# Design review: a minibinder against steroid Delta-isomerase

The target is steroid Delta-isomerase from Alphaproteobacteria.

Target sequence: MTPNDKTALVRTYFERLTASDTDGIVRLFEDDAHVISPFLGKMHAAEFFEKLGNASDASKLTVFDVLLGENGDSAAAHFEYDWTLKSGEQFVFQGVDYFKFGESGRFASMSIFYDTHPVREDVGDKYALA

Starting binder sequence: SDVERLRELLREPRFPEAIREEIIAVLRRILKNIVNNMPGVPPYIKAQAKGGLRDLRILAEGGVSPEEDERMREAAERVLELVAAAQ

In silico complex, binder last:
């Protein structure tokens, strides 16, 4: 796979996630691939995305950047997740997904990291209040 | 408190459907409280709580099984850790 093929695969994941295309997402992952979630731990990728698809609320994902690992077997994507519960309540947060490519060229795993340090935005707000 | 109720529920040896539903409802209330109601919560803690609300949607789609019980316990532990960090 070329570097452009790898970044295209990652961007396809986010496009299909926004479109709620569960079957299309699962096809991007190897049959034994796993997702590592901060609250759920390790789960088979097909199971994770099928459950996510069944639970889906409206969502929009914005990809800020896709970064390729120096050894060609990994990528990271910095994104914003904007979703609305069926109640109308809206949540916006940022995170990083870290992908490992398998021998097939599909994803062997995805690790999810939620935003842990949005310091820049808060510092601006704090000084504005002063 | 919801934290006390959660700890009571987690003492059950297994989580049949009614217990699963109650644990998920309690976890959701705890996370929403961190996001919406607790004063002075750092933004990164709120971001993690929002991610947790997304993950709870996946957890809620699970069935009754020993594997799902263990996933429920892991999620609850992460939420309790987040409550401690929020305070």
């Amino acid at each position: 796979m070329t570097p452009n093929d790898k970044t295209a695969l990652v961007r396809t994941y986010f496009e299909r996630l926004t479109a709620s295309d569960t079957d299309g997402i699962v096809r991007l992952f190897e049959d034994d691939a796993h997702v590592i979630s901060p609250f759920l731990g390790k789960m088979h990728a097909a199971e994770f995305f099928e459950k996510l698809g069944n639970a889906s609320d409206a969502s929009k994902l914005t990809v800020f950047d896709v970064l390729l690992g120096e050894n060609g077997d990994s990528a990271a994507a910095h994104f914003e997740y904007d979703w609305t519960l069926k109640s109308g309540e809206q949540f916006v947060f940022q995170g990083v997904d870290y992908f490992k490519f398998g021998e097939s060229g599909r994803f062997a795993s995805m690790s999810i990291f939620y935003d842990t340090h949005p310091v820049r935005e808060d510092v601006g707000d704090k000084y504005a209040l002063a | 408190s919801d934290v006390e109720r959660l700890r009571e529920l987690l003492r059950e040896p297994r989580f049949p459907e009614a217990i699963r539903e109650e644990i998920i409802a309690v976890l959701r209330r705890i996370l929403k409280n961190i996001v919406n109601n607790m004063p002075g919560v750092p933004p990164y803690i709120k971001a993690q709580a929002k991610g947790g609300l997304r993950d709870l949607r996946i957890l809620a789609e699970g069935g009754v099984s020993p594997e799902e019980d263990e996933r429920m316990r892991e999620a609850a532990e992460r939420v309790l850790e987040l409550v401690a960090a929020a305070q």

All structures, and all verdicts of stronger, weaker or unchanged binding, are computed rather than measured.

## 1. E to D at position 74

In the starting design, which serves as the first reference, E74 on helix 4 only grazes target F39 and L40. Predicted affinity falls with aspartate, and the reference stands. D74 keeps only faint contact with target F39. The shorter reach may matter, though such marginal contacts explain little.

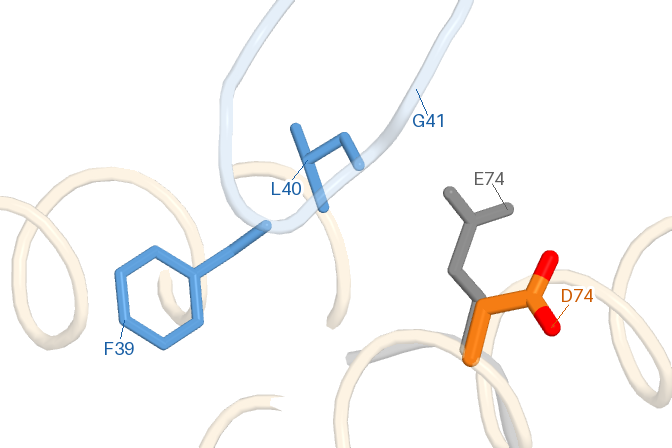
E to D at position 74 beside target F39, L40 and G41, with the old side chain gray, the new one orange and target residues blue. Here and below, any dashes link polar atoms that lie close in one sampled model; the discussion ignores those that don't recur across predictions.

## 2. G to F at position 52 and D to E at position 55

On binder helix 3, G52 hardly meets the target, while D55 hydrogen-bonds to target S37, Y114 and the F39 backbone. The variant is expected to be a stronger binder and becomes the reference.

F52 rests against target P38 and F39, and E55 retains the bonds to target S37 and Y114. Binder L56 and L59 also reach target F39. Fuller coverage of that loop may help, but neither substitution is tested alone.

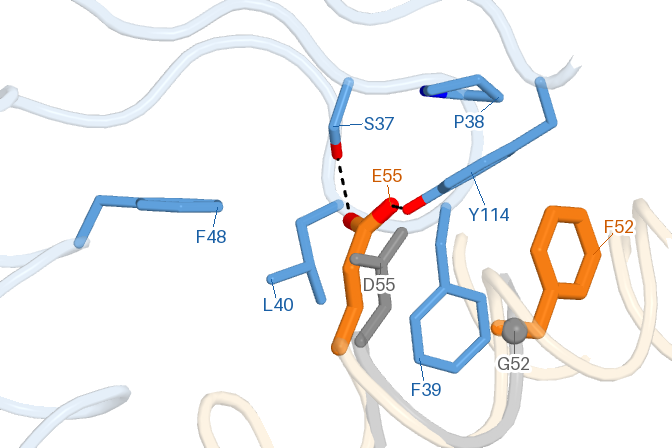
G to F at position 52 and D to E at position 55, with target S37, P38, F39 and Y114.

## 3. E to D at position 61 and R to K at position 71

Binder E61 touches target K51 and hydrogen-bonds to N54, while binder R71 lies against target M43 and forms a salt bridge with E47. Predicted affinity is about the same, so the reference is kept.

D61 still meets target K51, but K71 only brushes target E47. New packing of binder E55 and R57 against target F48 and L52, respectively, may offset the losses.

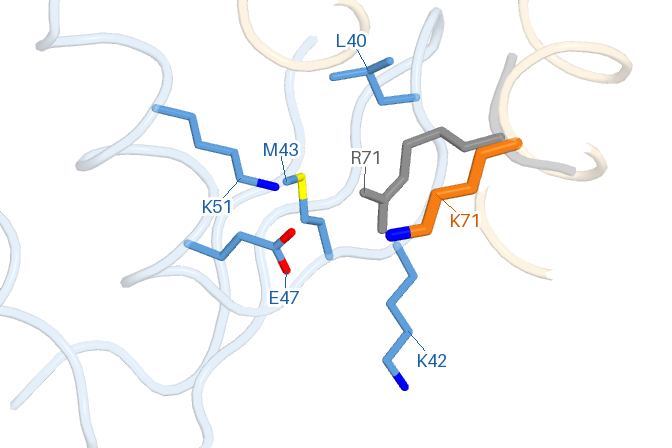
R to K at position 71, with target M43, E47 and K51.

## 4. K to G at position 50 and E to R at position 55

Binder K50 lies across target F91 and F93 and hydrogen-bonds to the V92 backbone. Binder E55 bonds to target S37 and Y114. Predicted affinity falls sharply, and the variant is dropped.

No reliable bound arrangement emerges, so its contacts are unknown. Glycine could loosen helix 3, and arginine seems a poor replacement for a carboxylate that accepts bonds from hydroxyls.

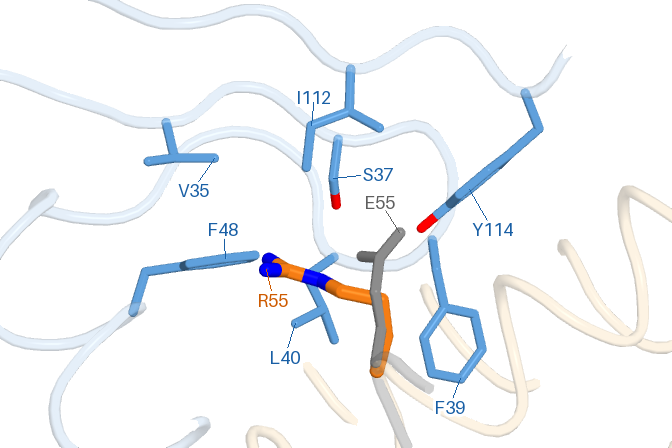
E to R at position 55, laid onto the reference pose near target S37, F39, L40 and Y114.

## 5. A to K at position 47 and G to L at position 51

On helix 3, A47 skims target F93, Y114 and D115, and the backbone of binder G51 hydrogen-bonds to target Y114. A much weaker binder is predicted, and the reference stays.

K47 bonds to the target D115 backbone, and L51 presses against target F93 and Y114. Elsewhere, contacts with target E89, F91 and V92 are lost. Bulk at position 51 may lever the binder off that strand, though lysine could share the blame.

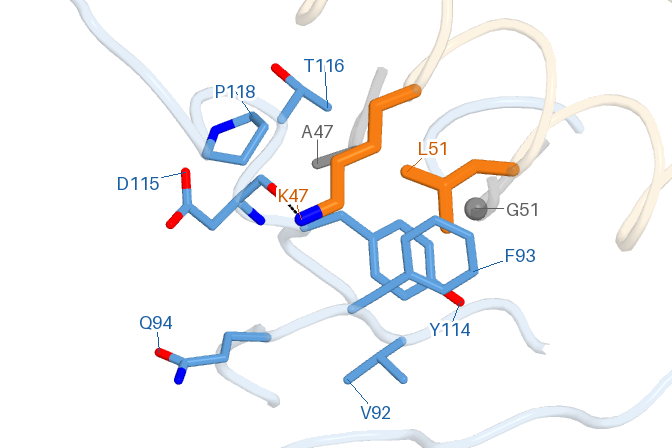
A to K at position 47 and G to L at position 51, with target F93, Y114, D115 and T116.

## 6. I to S at position 58

I58 on helix 3 nestles among target L40, M43, F48, K51 and L52. With serine, predicted affinity falls steeply, so isoleucine stays. S58 reaches only target K51, probably leaving a largely hydrophobic pocket unfilled.

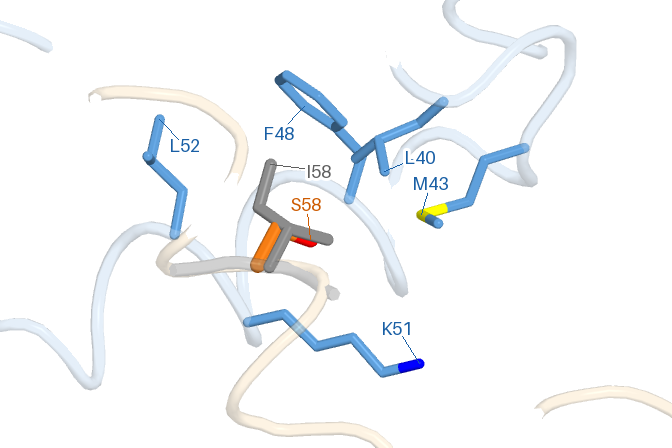
I to S at position 58, with target L40, M43, F48, K51 and L52.

## 7. R to F at position 54

R54 on helix 3 lies against target L52, Y81 and W83 and hydrogen-bonds to Y81. Predicted affinity rises, making this variant the reference.

F54 keeps those neighbors and adds target F93, while binder E55 gains bonds to the backbone of target F39 and L40. A ring plausibly fits this aromatic patch better than a long, positive side chain.

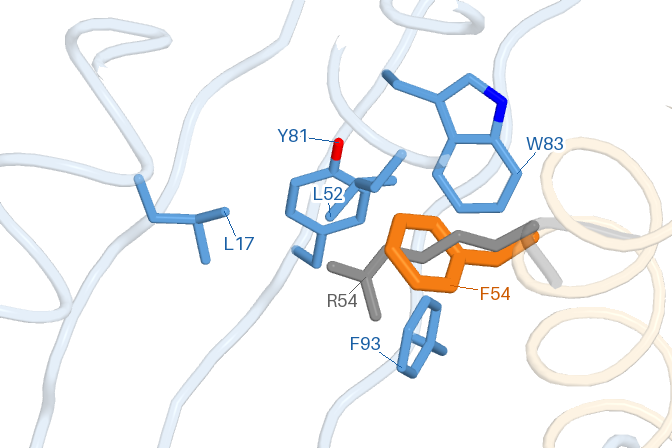
R to F at position 54, with target L52, Y81, W83 and F93.

## 8. A to F at position 75

A75 on helix 4 sits against target F39. The variant is expected to be a weaker binder and is set aside.

F75 adds contact with target L40, but binder F52, E55 and L56 each lose an interaction with the target's P38–F39 loop. The ring may crowd a loop that is already well covered.

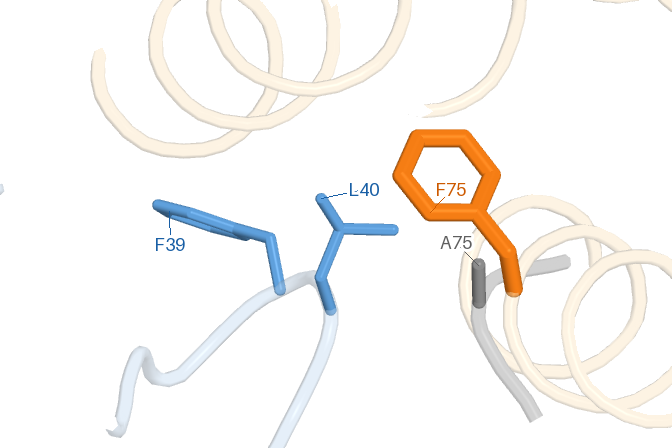
A to F at position 75, with target F39 and L40.

## 9. F to L at position 52 and I to L at position 58

Binder F52 covers target P38, F39 and Y114, and binder I58 fills the pocket around target F48. Predicted affinity falls a long way, and neither substitution is kept.

Binder L52 touches only target F39, and L58 misses target M43. The pocket may be sensitive to side-chain branching, although the paired substitution leaves that uncertain.

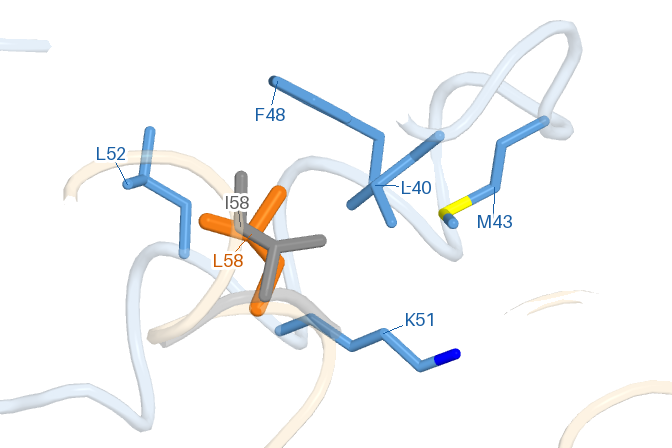
I to L at position 58, with target L40, M43, F48, K51 and L52.

## 10. E to S at position 61

E61 on helix 3 contacts target K51, N54 and A55. The prediction is for a weaker binder, so glutamate remains. S61 touches only target K51, bonding to its backbone. That bond apparently cannot make up for the lost reach or the lost negative charge beside the lysine.

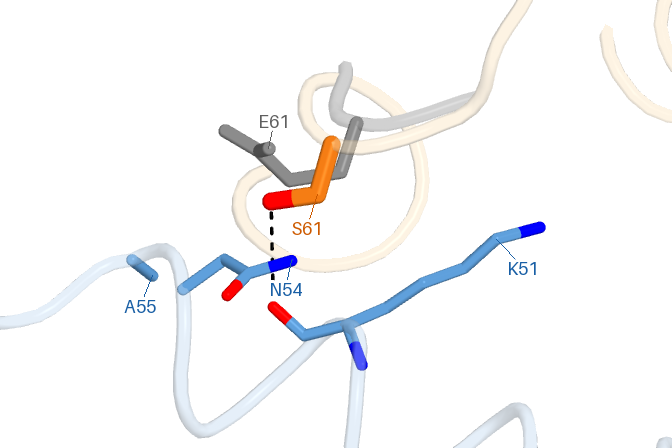
E to S at position 61, with target K51, N54 and A55.

## 11. L to F at position 53 and E to L at position 55

Binder L53 leans on target F91, while E55 hydrogen-bonds to target S37, Y114 and the F39 and L40 backbone. The variant is expected to bind far more weakly and is discarded.

The binder shifts, bringing F53 against target L129, and binder K32 and N36 release target E89. L55 still touches target F39 and Y114, but its side chain cannot hydrogen-bond. Losing that polar anchor is a likely cause, though the larger ring may contribute.

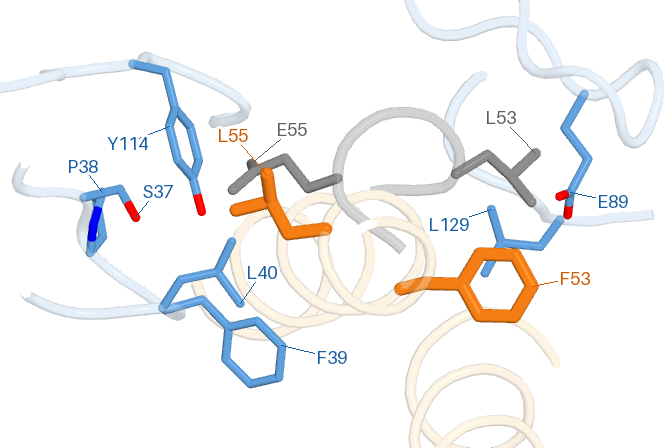
L to F at position 53 and E to L at position 55, with target S37, F39, E89, Y114 and L129.

## 12. F to Y at position 52 and F to D at position 54

Binder F52 meets target P38, F39 and Y114, and binder F54 meets target L52, Y81, W83 and F93. Predicted affinity holds roughly level, and the reference is unchanged.

Y52 keeps the same partners, and D54 loses only target L52. The contacts do not explain why a charge is tolerated among these rings, and tyrosine could be masking a cost.

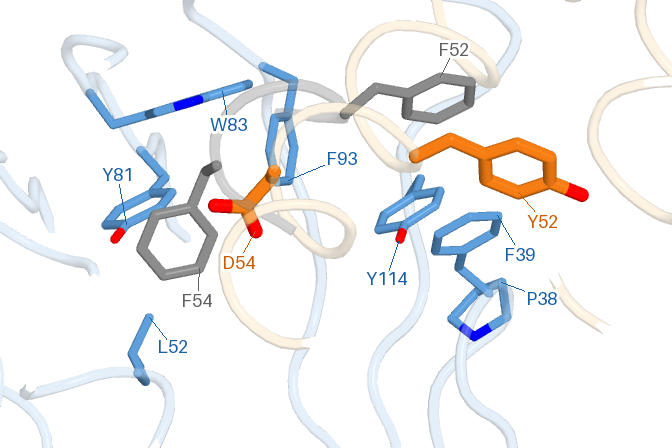
F to Y at position 52 and F to D at position 54, with target P38, F39, Y81, W83 and F93.

## 13. A to N at position 47 and F to G at position 52

Binder A47 lightly touches target Y114 and D115, while F52 covers target P38, F39 and Y114. A stronger binder is predicted, and both substitutions enter the reference.

N47 fits against target F93 and D115 and hydrogen-bonds to the Q94 backbone. G52 gives up the ring's packing, but binder L53, F54 and E55 gain contact with target W83, F48 and S37, respectively. The new bond and a better-seated helix may together outweigh the loss.

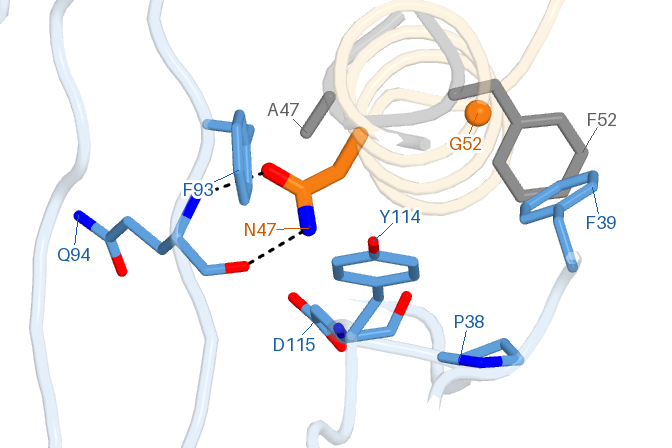
A to N at position 47 and F to G at position 52, with target F39, F93, Q94 and D115.

## 14. I to Q at position 58 and L to M at position 82

Binder I58 occupies the pocket lined by target M43 and F48, whereas L82 on helix 4 just grazes target F39. Predicted affinity falls substantially, leaving the reference in place.

Q58 bonds to the target F48 backbone but loses M43, and binder M82 makes no lasting contact. A polar amide in a greasy pocket is the likelier culprit, given the result with serine.

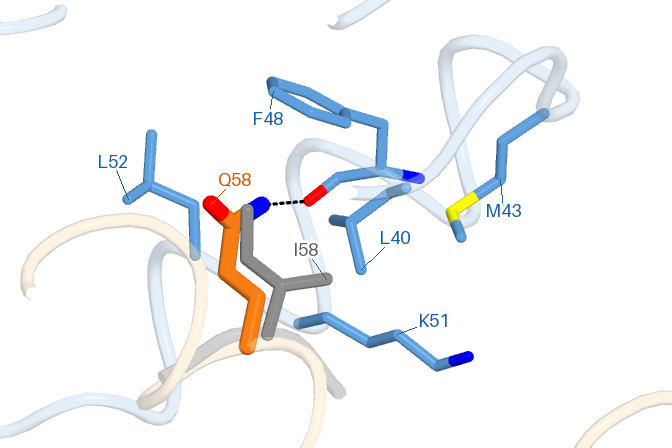
I to Q at position 58, with target L40, M43, F48, K51 and L52.

## 15. R to A at position 57 and E to F at position 74

Binder R57 touches target A55 and forms a salt bridge with target D57. Binder E74 scarcely reaches target F39. Predicted affinity rises, and the variant takes over as the reference.

A57 tucks against target W83, and F74 spreads over target F39, L40 and G41. Added nonpolar contact may be worth more than the salt bridge, but the two effects cannot be separated.

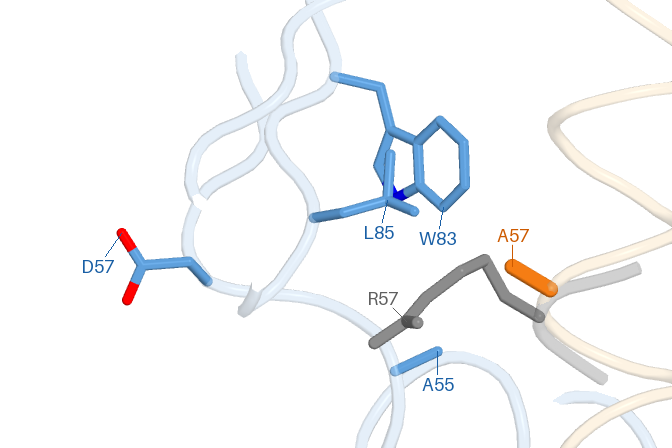
R to A at position 57, with target A55, D57, W83 and L85.

## 16. E to D at position 55 and R to K at position 78

Binder E55 bonds to target S37, Y114 and the F39 and L40 backbone, and R78 on helix 4 rests on target F39. Predicted affinity barely moves, so the reference is retained.

D55 keeps all those bonds except the one to target L40, and K78 still meets target F39. Both substitutions preserve charge and most contacts, which probably explains the tolerance.

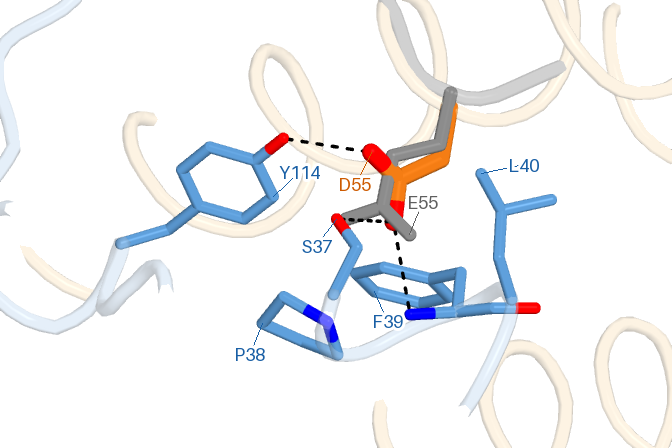
E to D at position 55, with target S37, F39, L40 and Y114.

## The best design and what the target wants

Variant 15 is the best overall and is expected to be a far stronger binder than the start. It carries A to N at position 47, R to F at position 54, D to E at position 55, R to A at position 57 and E to F at position 74.

Final sequence: SDVERLRELLREPRFPEAIREEIIAVLRRILKNIVNNMPGVPPYIKNQAKGGLFELAILAEGGVSPEEDERMRFAAERVLELVAAAQ

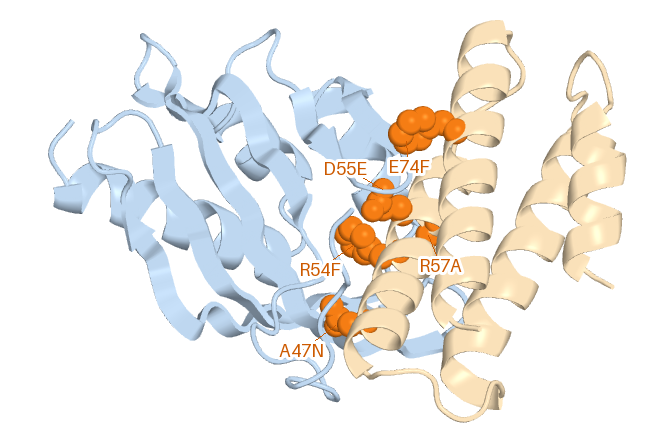
The final complex, with the target pale blue, the binder pale orange and side chains that differ from the start as orange spheres.

The predictions favor an interface carried by binder helix 3. It needs isoleucine at position 58 for the pocket around target M43 and F48, and an acid of either length at position 55 for target S37 and Y114. Phenylalanine outperforms arginine at position 54, although aspartate is tolerated in one pairing. An acid at position 61 suits target K51.

With support only from paired substitutions, the predictions also favor binder N47 beside the target Q94 backbone, A57 against target W83, and F74 over target F39 and L40. Binder K50, G51 and L53 are safest left alone, while position 52 does not require a ring.

They argue against polar or differently branched side chains at position 58, loss of the acid at 55, serine at 61, aspartate at 74, and bulk at 75 or, probably, at 51.